Researcher: What is the target, and where on it does the antibody sit?

Modeller: It is a phage protein annotated as containing a Gp138 N-terminal domain, and the sequence here may be just one domain of it. The site combines strand residues from Arg26 to Asp31 and Ile47 to Asn51 with loop residues such as Asp46, Glu70 and Ser71. It is rich in acidic side chains, with Arg26 as a basic exception and Leu48 as a nonpolar patch.

Researcher: These are the starting sequences. The binder is an antibody Fv, and each chain is numbered sequentially.
Target: MTGNVDTFKQAVRSEIRGIYTITFVRIEEIDEETRRAVVSLKSDSDILIDNVPVASPFARDGAGMITPVESGDEGLVMHAQEPLAKQIQQRGEQPSESDRRFQLEDAVLLPLLWLDEDTIPEHGANEFVVDLGEGAPTMRLNGETGGFQLVDGSGHGIVSDGEGNFTWHAQSVDVKEGPIN
Starting binder: VH: EVQLQESGPSLVKPSQTLSLTCSVTGDSVTNGMWSWIRKFPGNKLEYMGYILNSGRTHYHPSLKSRISITRDTSKNQYYLQLNSVTTEDTATYYCASNPRSVWGAGTTVTVSS VL: DIVLTQSPATLSVTPGDSVSLSCRASQSISKNLHWYQQKSHESPRLLIKYASESMSGIPSRFSGSGSGTDFTLSINSVETEDFGMYFCQQSYDKTRTFGGGTKLEIK

Predicted structure:
Amino acid sequence: MTGNVDTFKQAVRSEIRGIYTITFVRIEEIDEETRRAVVSLKSDSDILIDNVPVASPFARDGAGMITPVESGDEGLVMHAQEPLAKQIQQRGEQPSESDRRFQLEDAVLLPLLWLDEDTIPEHGANEFVVDLGEGAPTMRLNGETGGFQLVDGSGHGIVSDGEGNFTWHAQSVDVKEGPIN
Amino acid sequence: EVQLQESGPSLVKPSQTLSLTCSVTGDSVTNGMWSWIRKFPGNKLEYMGYILNSGRTHYHPSLKSRISITRDTSKNQYYLQLNSVTTEDTATYYCASNPRSVWGAGTTVTVSS
Amino acid sequence: DIVLTQSPATLSVTPGDSVSLSCRASQSISKNLHWYQQKSHESPRLLIKYASESMSGIPSRFSGSGSGTDFTLSINSVETEDFGMYFCQQSYDKTRTFGGGTKLEIK
């Protein structure tokens, strides 16, 4: 009985070490055509997971949000309770491929975290901001003022003060008929 | 301890196929990114391509029509095949594991008649 | 292809000197740059990954810095065992590329 308790504890620890839930990763490469990534575990960079789908706030056939990621970015993966391979091939009801649970390779990438060392983009408490970094465009929707900004990488753009006044900051303006090429 | 060792011919004639084997010990060839890299005379390195966990491969565009990287999981080996070689393919060929950063010792291949 | 340009091509130094090796990328690669050392008749050895992360067992006199397009490998107080070739390599693109190398030699 007593020796069986120690053996049981070792067996339980072994099973727990085989359960993957959420892990920190670094993106090693990204395929933009498929939105699948190769990632490495941050705690053990010898461990890779390939063919990892990148999550989006919404996605459907031909529509969704594309959020930028690049090699070297860090994030989380969520490990699925069931195998993912068949589930991500096509929409609709799909059977589970096997009885295996919580496998390393069955992962979805969530590039959602700022680390302690990161600089957070400037923002107000009730402000929706898209900031693509230095020299890139920004968009700001200000929930406090009701205003907004859309500014290009040169610092030019359109500003609303939330009271119906719109200001254009442009080097030049050209007005053309028809759709964009 | 993970170890890599290249094997294959040291001399290949032009227009033939260069075939090299990398034998892996200490870990599975299905775990990681397994690469072929060559060093030309004059100390220039070229990253030829790699094979991933899933078996997917990526090749340098200049080699795409001539290169194949494959593996045999039962032997724990992966392979380089380079078709239609010329004297410009004379180099020291390395197999390497990334991200482990473990390299084989390299094998020098001379392409000449 | 992302081109990595290393300079100088050759760097002649006396043991005890401090040196800096440069690697410049043809486009921004963020911090996806790695430094290798290769001595005569040896395989390359990874010194620094992701611009500044030292590999286990690498002497503290080696350090890396940079982001974007400009990267530097610094060696404080060069030792006789440090002479050889140094290569930078980028992993930003699926098509990995190396720099042309810098030869560190005794003078």
I'll use H: and L: for the binder's chains; residues without a prefix are the target's. What holds the starting pose together?

Modeller: On the heavy chain, H:Tyr50 hydrogen-bonds to Glu29, H:Ser54 to Asp50 and H:Arg56 to Asn51, while H:Pro99 packs against Ser45 and Leu48. On the light chain, L:Tyr50 packs on Arg26 and Gly72, L:Tyr92 meets Glu70, and L:Lys94 and L:Arg96 pair with Asp31 and Glu29. All of this is computed, not measured: structures are modelled, and each effect comes from comparing how a prediction model scores the interfaces. Whether any design really binds is unknown.

Researcher: The first variant combines H:Asn31 to Leu in CDR-H1, H:Leu52 to Arg in CDR-H2 and L:Tyr50 to Trp in CDR-L2. How does it fare?

Modeller: Computed binding goes down sharply, so the baseline stays. H:Asn31 and H:Leu52 make only slight contacts to begin with, whereas L:Tyr50 also hydrogen-bonds to Glu28. The variant's placement is too uncertain to read new contacts, so the contacts don't explain the loss or say which swap causes it.

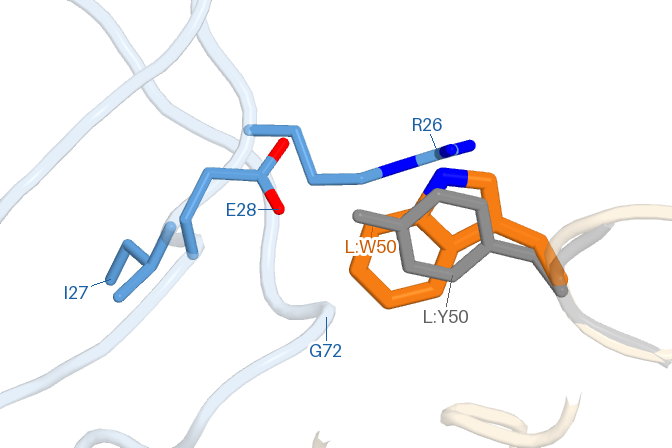
L:Tyr50 to Trp laid onto the earlier pose, with the old side chain gray, the new one orange and target residues Arg26, Ile27, Glu28 and Gly72 blue. Throughout, dashed lines are the polar contacts of just the one model drawn; the text follows the consensus of the predictions, so the two can differ.

Researcher: Now keep H:Leu52 to Arg and L:Tyr50 to Trp, but pair them with H:Met33 to Ile in CDR-H1.

Modeller: That is a predicted loss, plain rather than large, and the baseline is unchanged. H:Arg52 gains salt bridges with Glu29 and Asp50, and H:Ile33 packs on Leu48. L:Trp50 still packs on Arg26 and Gly72 and adds Ser71, but gives up the hydrogen bond to Glu28. H:Pro99 also loses Ser45. The new salt bridges look helpful, so the contacts leave the overall loss only partly explained.

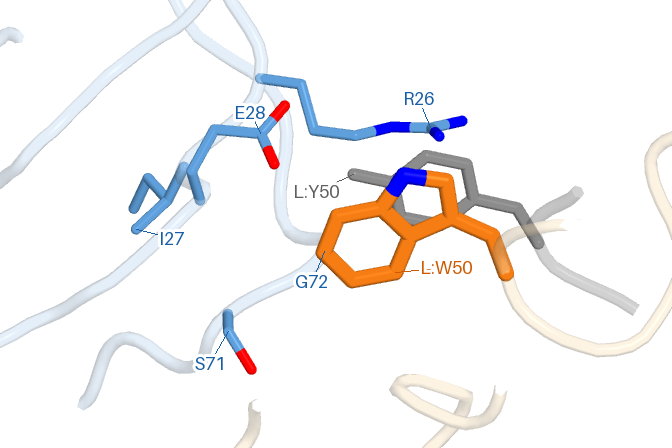
L:Tyr50 to Trp beside target residues Arg26, Ile27, Glu28, Ser71 and Gly72.

Researcher: What about H:Gly32 to Asp in CDR-H1, H:Ser54 to Thr in CDR-H2 and L:Tyr92 to Val in CDR-L3?

Modeller: The calculation strongly disfavors this one, and the baseline holds. H:Gly32 lies lightly against Leu48, H:Ser54 hydrogen-bonds to Asp50 through both backbone and side chain, and L:Tyr92 packs on and hydrogen-bonds to Glu70. No trustworthy pose emerges for the variant. One possible factor is that valine's side chain cannot hydrogen-bond to Glu70, but the three swaps can't be separated.

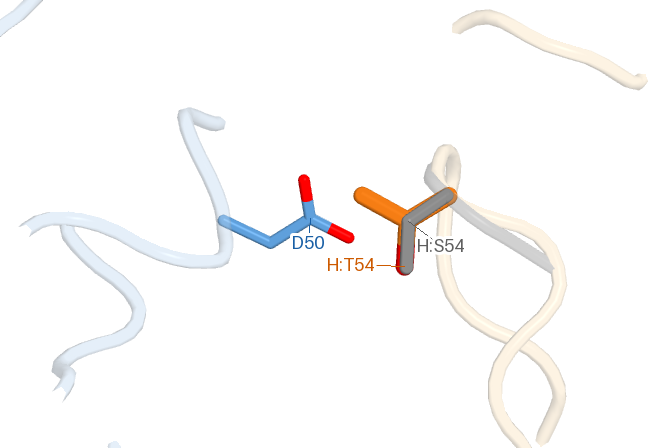
H:Ser54 to Thr laid onto the earlier pose, near target residue Asp50.

Researcher: Next come H:Asn98 to Lys and H:Arg100 to Lys in CDR-H3, with L:Ser30 to Glu in CDR-L1.

Modeller: It is predicted to bind much worse, and we keep the baseline. H:Asn98 grazes Leu48, H:Arg100 packs on Asp46, and L:Ser30 grazes Glu70. The new contacts can't be read with confidence. L:Glu30 would put a negative charge near Glu70, which may repel it, though the lysine swaps could matter as much.

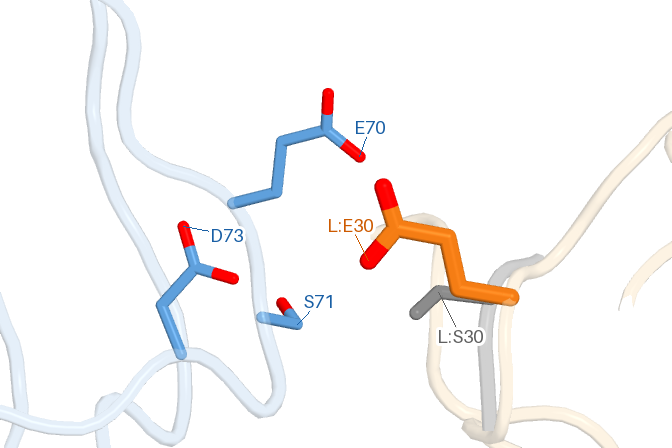
L:Ser30 to Glu with target residues Glu70, Ser71 and Asp73.

Researcher: And H:Asn31 to Phe, H:Arg56 to Ser in CDR-H2 and L:Tyr92 to Trp together?

Modeller: A large predicted loss; nothing carries forward. In the baseline, H:Arg56 hydrogen-bonds to Asn51, L:Tyr92 holds Glu70 and Ser71, and H:Asn31 only skims Asp46. The model gives no dependable placement for the replacements. Serine removes a positive charge from an acidic site, which plausibly hurts, but no single swap can be blamed.

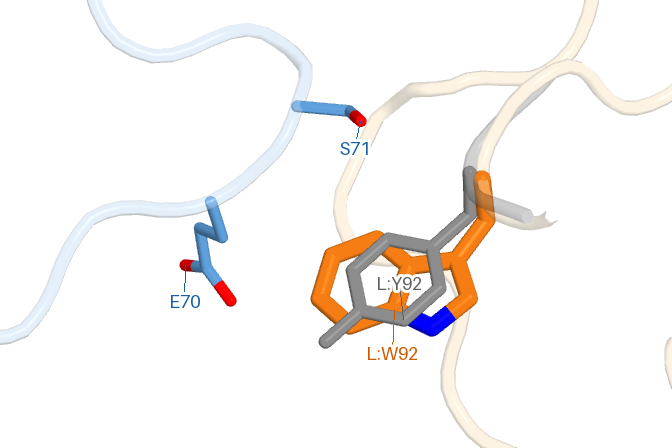
L:Tyr92 to Trp next to target residues Glu70 and Ser71.

Researcher: Consider H:Tyr50 to Arg, H:Leu52 to Arg and L:Tyr92 to Lys.

Modeller: This variant is favored by the calculation, a plain gain, and all three swaps enter the baseline. H:Arg50 replaces a hydrogen bond to Glu29 with a salt bridge. H:Arg52, where leucine had only light contacts, now bridges Glu29, Asp31 and Asp50. L:Lys92 gives up tyrosine's hydrogen bonds to Glu70 and Ser71 but forms a salt bridge with Glu70. Added positive charge against acidic residues likely helps, though the trio's shares are unknown.

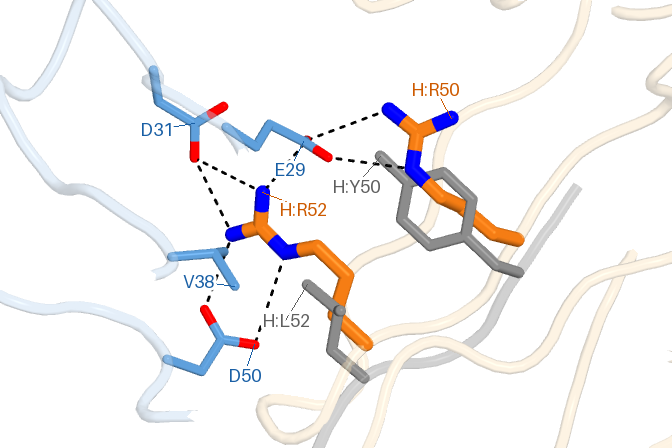
H:Tyr50 to Arg and H:Leu52 to Arg among target residues Glu29, Asp31, Val38 and Asp50.

Researcher: From that baseline, try H:Gly32 to Met, H:Pro99 to Tyr in CDR-H3 and L:Ser91 to Leu in CDR-L3.

Modeller: Computed binding falls heavily, so the baseline stands. H:Pro99 packs on Ser45 and Leu48, while H:Gly32 and L:Ser91 lie lightly against Leu48 and Ser71. All three replacements are bulkier, and crowding is a reasonable suspicion, but the variant's pose is too unsure to confirm it.

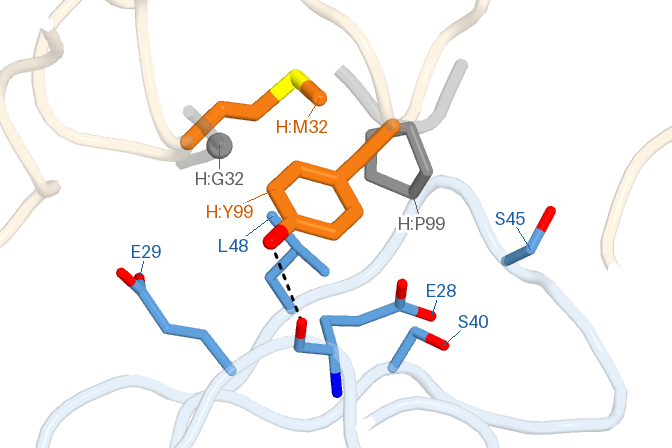
H:Gly32 to Met and H:Pro99 to Tyr near target residues Glu28, Glu29, Ser40, Ser45 and Leu48.

Researcher: What do H:Ser54 to Ala, L:Asn32 to Asp in CDR-L1 and L:Ser91 to Gly do?

Modeller: They bring a predicted loss of plain size, and the baseline remains. H:Ser54's hydrogen bonds to Asp50 disappear, and H:Ala54 keeps no steady contact. L:Asn32 trades a hydrogen bond to Ser71's backbone for one to its side chain and loses its packing there; L:Gly91 still makes only light contact. H:Arg56 gains a salt bridge with Asp50, but H:Arg52 loses Asp31. Alanine's lack of a hydroxyl probably contributes, without being isolated as the cause.

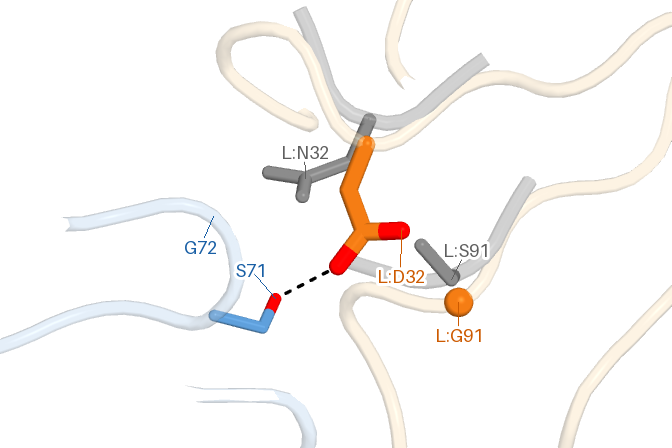
L:Asn32 to Asp and L:Ser91 to Gly by target residues Ser71 and Gly72.

Researcher: Now H:Asn31 to Leu and H:Gly32 to Val, together with L:Tyr50 to Trp.

Modeller: It is predicted to bind better, by a plain margin, and becomes the new baseline. H:Val32 packs on Leu48 and Asp50, where glycine barely reached. H:Leu31 has no steady contact, as with asparagine before it. L:Trp50 keeps Arg26 and Gly72 but drops the hydrogen bond to Glu28. Valine's nonpolar side chain against Leu48 is a likely contributor. L:Trp50 also appears in two losing variants, so its value seems to depend on its surroundings.

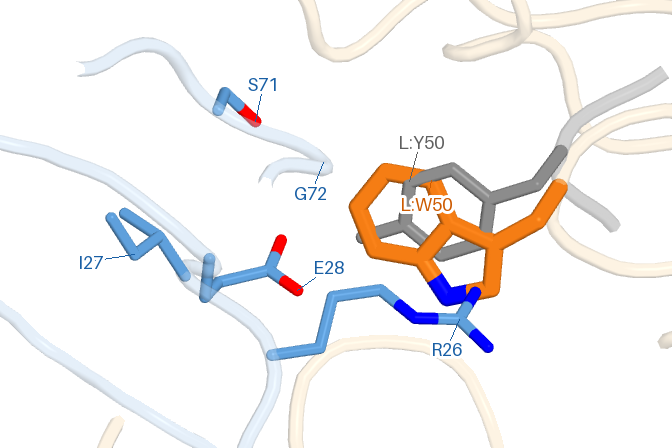
L:Tyr50 to Trp with target residues Arg26, Ile27, Glu28, Ser71 and Gly72.

Researcher: How about H:Arg50 to Tyr, H:Pro99 to Phe and L:Trp50 to Tyr?

Modeller: Strongly disfavored; the baseline keeps its arginine, proline and tryptophan. Yet the contacts look respectable. H:Tyr50 exchanges the salt bridge with Glu29 for a hydrogen bond and packing, H:Phe99 still packs on Glu28 and Leu48, and L:Tyr50 regains its hydrogen bond to Glu28. Nothing listed accounts for so large a drop.

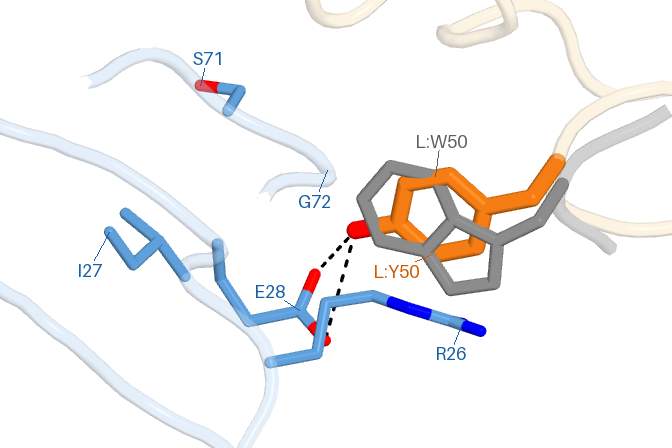
L:Trp50 to Tyr around target residues Arg26, Ile27, Glu28, Ser71 and Gly72.

Researcher: Then H:Pro99 to Ile, L:Ser30 to Leu and L:Ser91 to Glu.

Modeller: Another large predicted loss, leaving the baseline alone. H:Ile99 loses Leu48 and only brushes Glu28. L:Glu91 loses the backbone hydrogen bond that L:Ser91 makes to Ser71, while L:Leu30 gains packing on Glu70. The weaker hold at H:99 and L:91 may outweigh that gain, but the swaps are not tested apart.

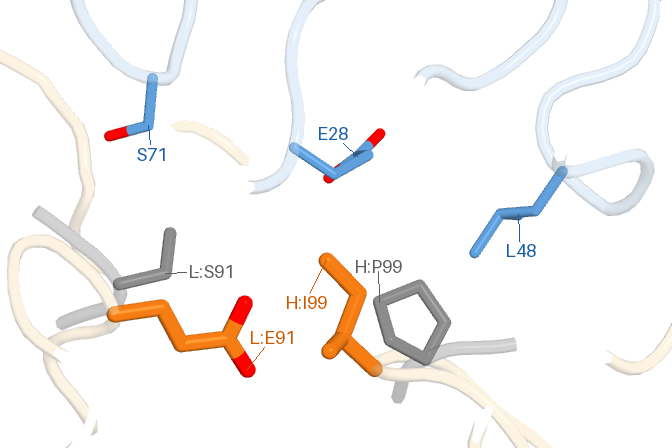
H:Pro99 to Ile and L:Ser91 to Glu with target residues Glu28, Leu48 and Ser71.

Researcher: Let's take H:Arg50 to Tyr again, now with H:Gly55 to Glu in CDR-H2 and H:Asn98 to Gly in CDR-H3.

Modeller: Computed binding goes up plainly, and this variant is the new baseline. H:Tyr50 hydrogen-bonds to and packs on Glu29 in place of arginine's salt bridge. H:Glu55 touches nothing steadily, and H:Gly98 gives up asparagine's hydrogen bond to Asp46's backbone and its packing on Leu48. Elsewhere, H:Thr30 gains contacts with Ile47 and Leu48, and H:Leu31 packs on Asp46. Those gains may offset the losses, but no one swap earns the credit.

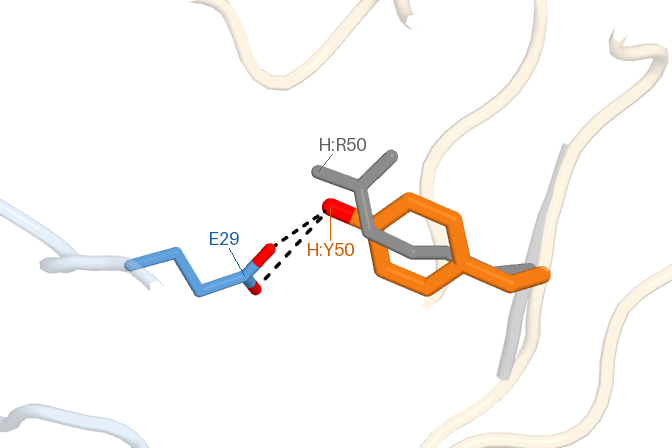
H:Arg50 to Tyr facing target residue Glu29.

Researcher: What if H:Val32 goes to Gly, H:Pro99 to Phe and L:Trp50 to Tyr?

Modeller: The calculation puts this far below the baseline, which stays put. H:Val32 packs on Leu48 and Asp50, H:Pro99 on Glu28 and Leu48, and L:Trp50 on Arg26, Ser71 and Gly72. The variant's own contacts are unresolved. Glycine has no side chain to replace valine's packing, a plausible part of the loss alongside the other two swaps.

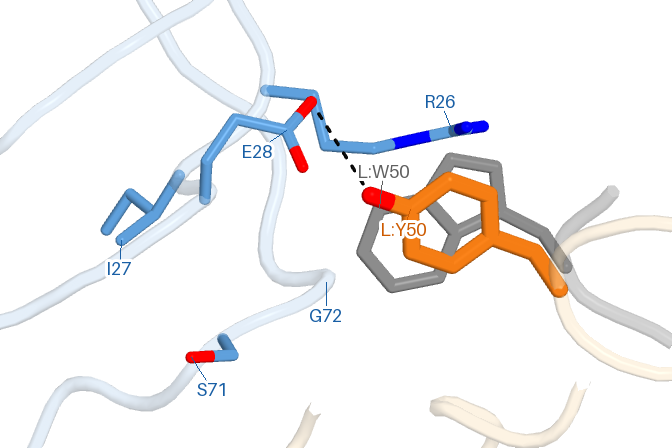
L:Trp50 to Tyr and target residues Arg26, Ile27, Glu28, Ser71 and Gly72.

Researcher: And H:Tyr50 to Asn, H:Ser101 to Thr in CDR-H3 and L:Asn32 to Ser?

Modeller: Predicted binding is much worse, and the baseline is kept. H:Asn50 loses Glu29 altogether, and L:Ser32 merely brushes Ser71 and Gly72, without asparagine's hydrogen bond. H:Thr101 retains the hydrogen bond to Asp46. H:Arg52 also loses its salt bridge with Asp31. The shorter side chains at H:50 and L:32 probably reach less well.

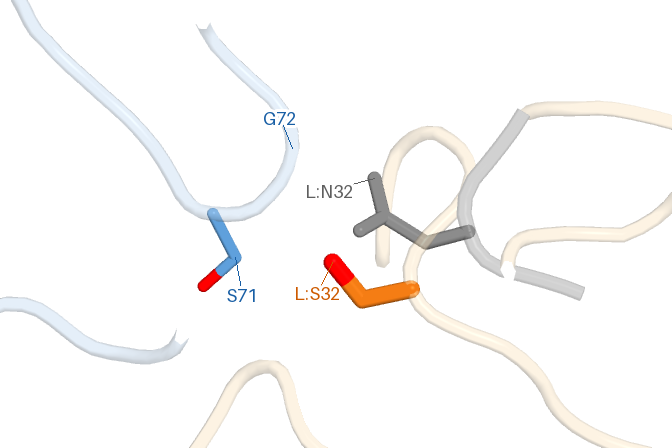
L:Asn32 to Ser at target residues Ser71 and Gly72.

Researcher: Finally for H:50, what about H:Tyr50 to Leu with H:Leu31 to Gln and H:Ser101 to Gly?

Modeller: A severe predicted loss, so the baseline survives intact. H:Leu50 only skims Glu29, H:Gln31 loses its packing on Asp46, and H:Gly101 loses the hydrogen bond to that same residue. H:Thr30 also lets go of Ile47 and Leu48. Leucine and glycine side chains cannot hydrogen-bond, which fits the lost polar contacts, though the swaps' shares are unresolved.

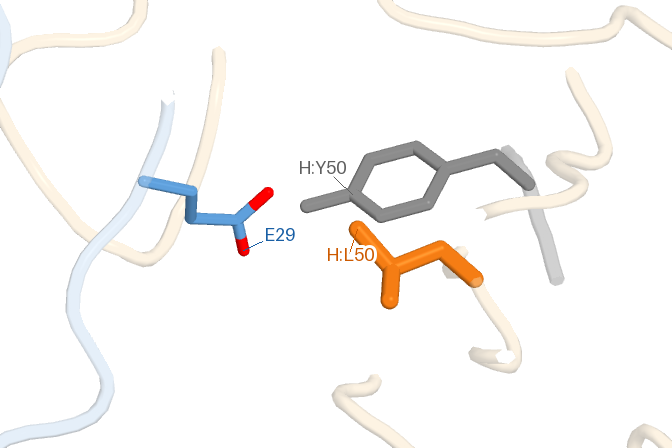
H:Tyr50 to Leu opposite target residue Glu29.

Researcher: Which design stands as the overall best?

Modeller: The variant with H:Tyr50, H:Glu55 and H:Gly98, which also carries H:Leu31, H:Val32, H:Arg52, L:Trp50 and L:Lys92 from earlier gains. It is predicted to bind far better than the start.
Best binder: VH: EVQLQESGPSLVKPSQTLSLTCSVTGDSVTLVMWSWIRKFPGNKLEYMGYIRNSERTHYHPSLKSRISITRDTSKNQYYLQLNSVTTEDTATYYCASGPRSVWGAGTTVTVSS VL: DIVLTQSPATLSVTPGDSVSLSCRASQSISKNLHWYQQKSHESPRLLIKWASESMSGIPSRFSGSGSGTDFTLSINSVETEDFGMYFCQQSKDKTRTFGGGTKLEIK

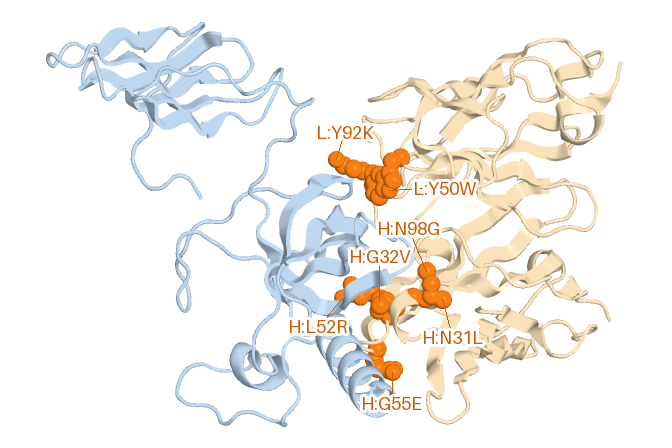
The whole final complex, with the target pale blue, the binder pale orange and side chains that differ from the start as orange spheres.

Researcher: So what does this target want from a binder?

Modeller: The predictions favor positive charge where the target is acidic. H:Arg52 bridges Glu29, Asp31 and Asp50, L:Lys92 pairs with Glu70, and L:Lys94 and L:Arg96 reach Asp31 and Glu29. Charge alone is no guarantee: H:Arg52 also sits in two losing variants, and H:Arg100 to Lys belongs to another.

At H:50, both arginine and tyrosine appear in gains, each engaging Glu29; asparagine and leucine lose that hold and appear only in losses. Small polar residues suit H:54 and H:101, which hydrogen-bond to Asp50 and Asp46, and asparagine suits L:32, beside Ser71. Nonpolar H:Val32 fits against Leu48, and L:Trp50 packs over Arg26 and Gly72, though it pays off only in some combinations.

H:Pro99 is best left alone, since tyrosine, phenylalanine and isoleucine there all fall in losing variants. The same caution covers L:Ser91, and L:Ser30, where added negative charge near Glu70 is a particular risk. Because swaps always come in threes, these are leanings for each position, not proven single effects.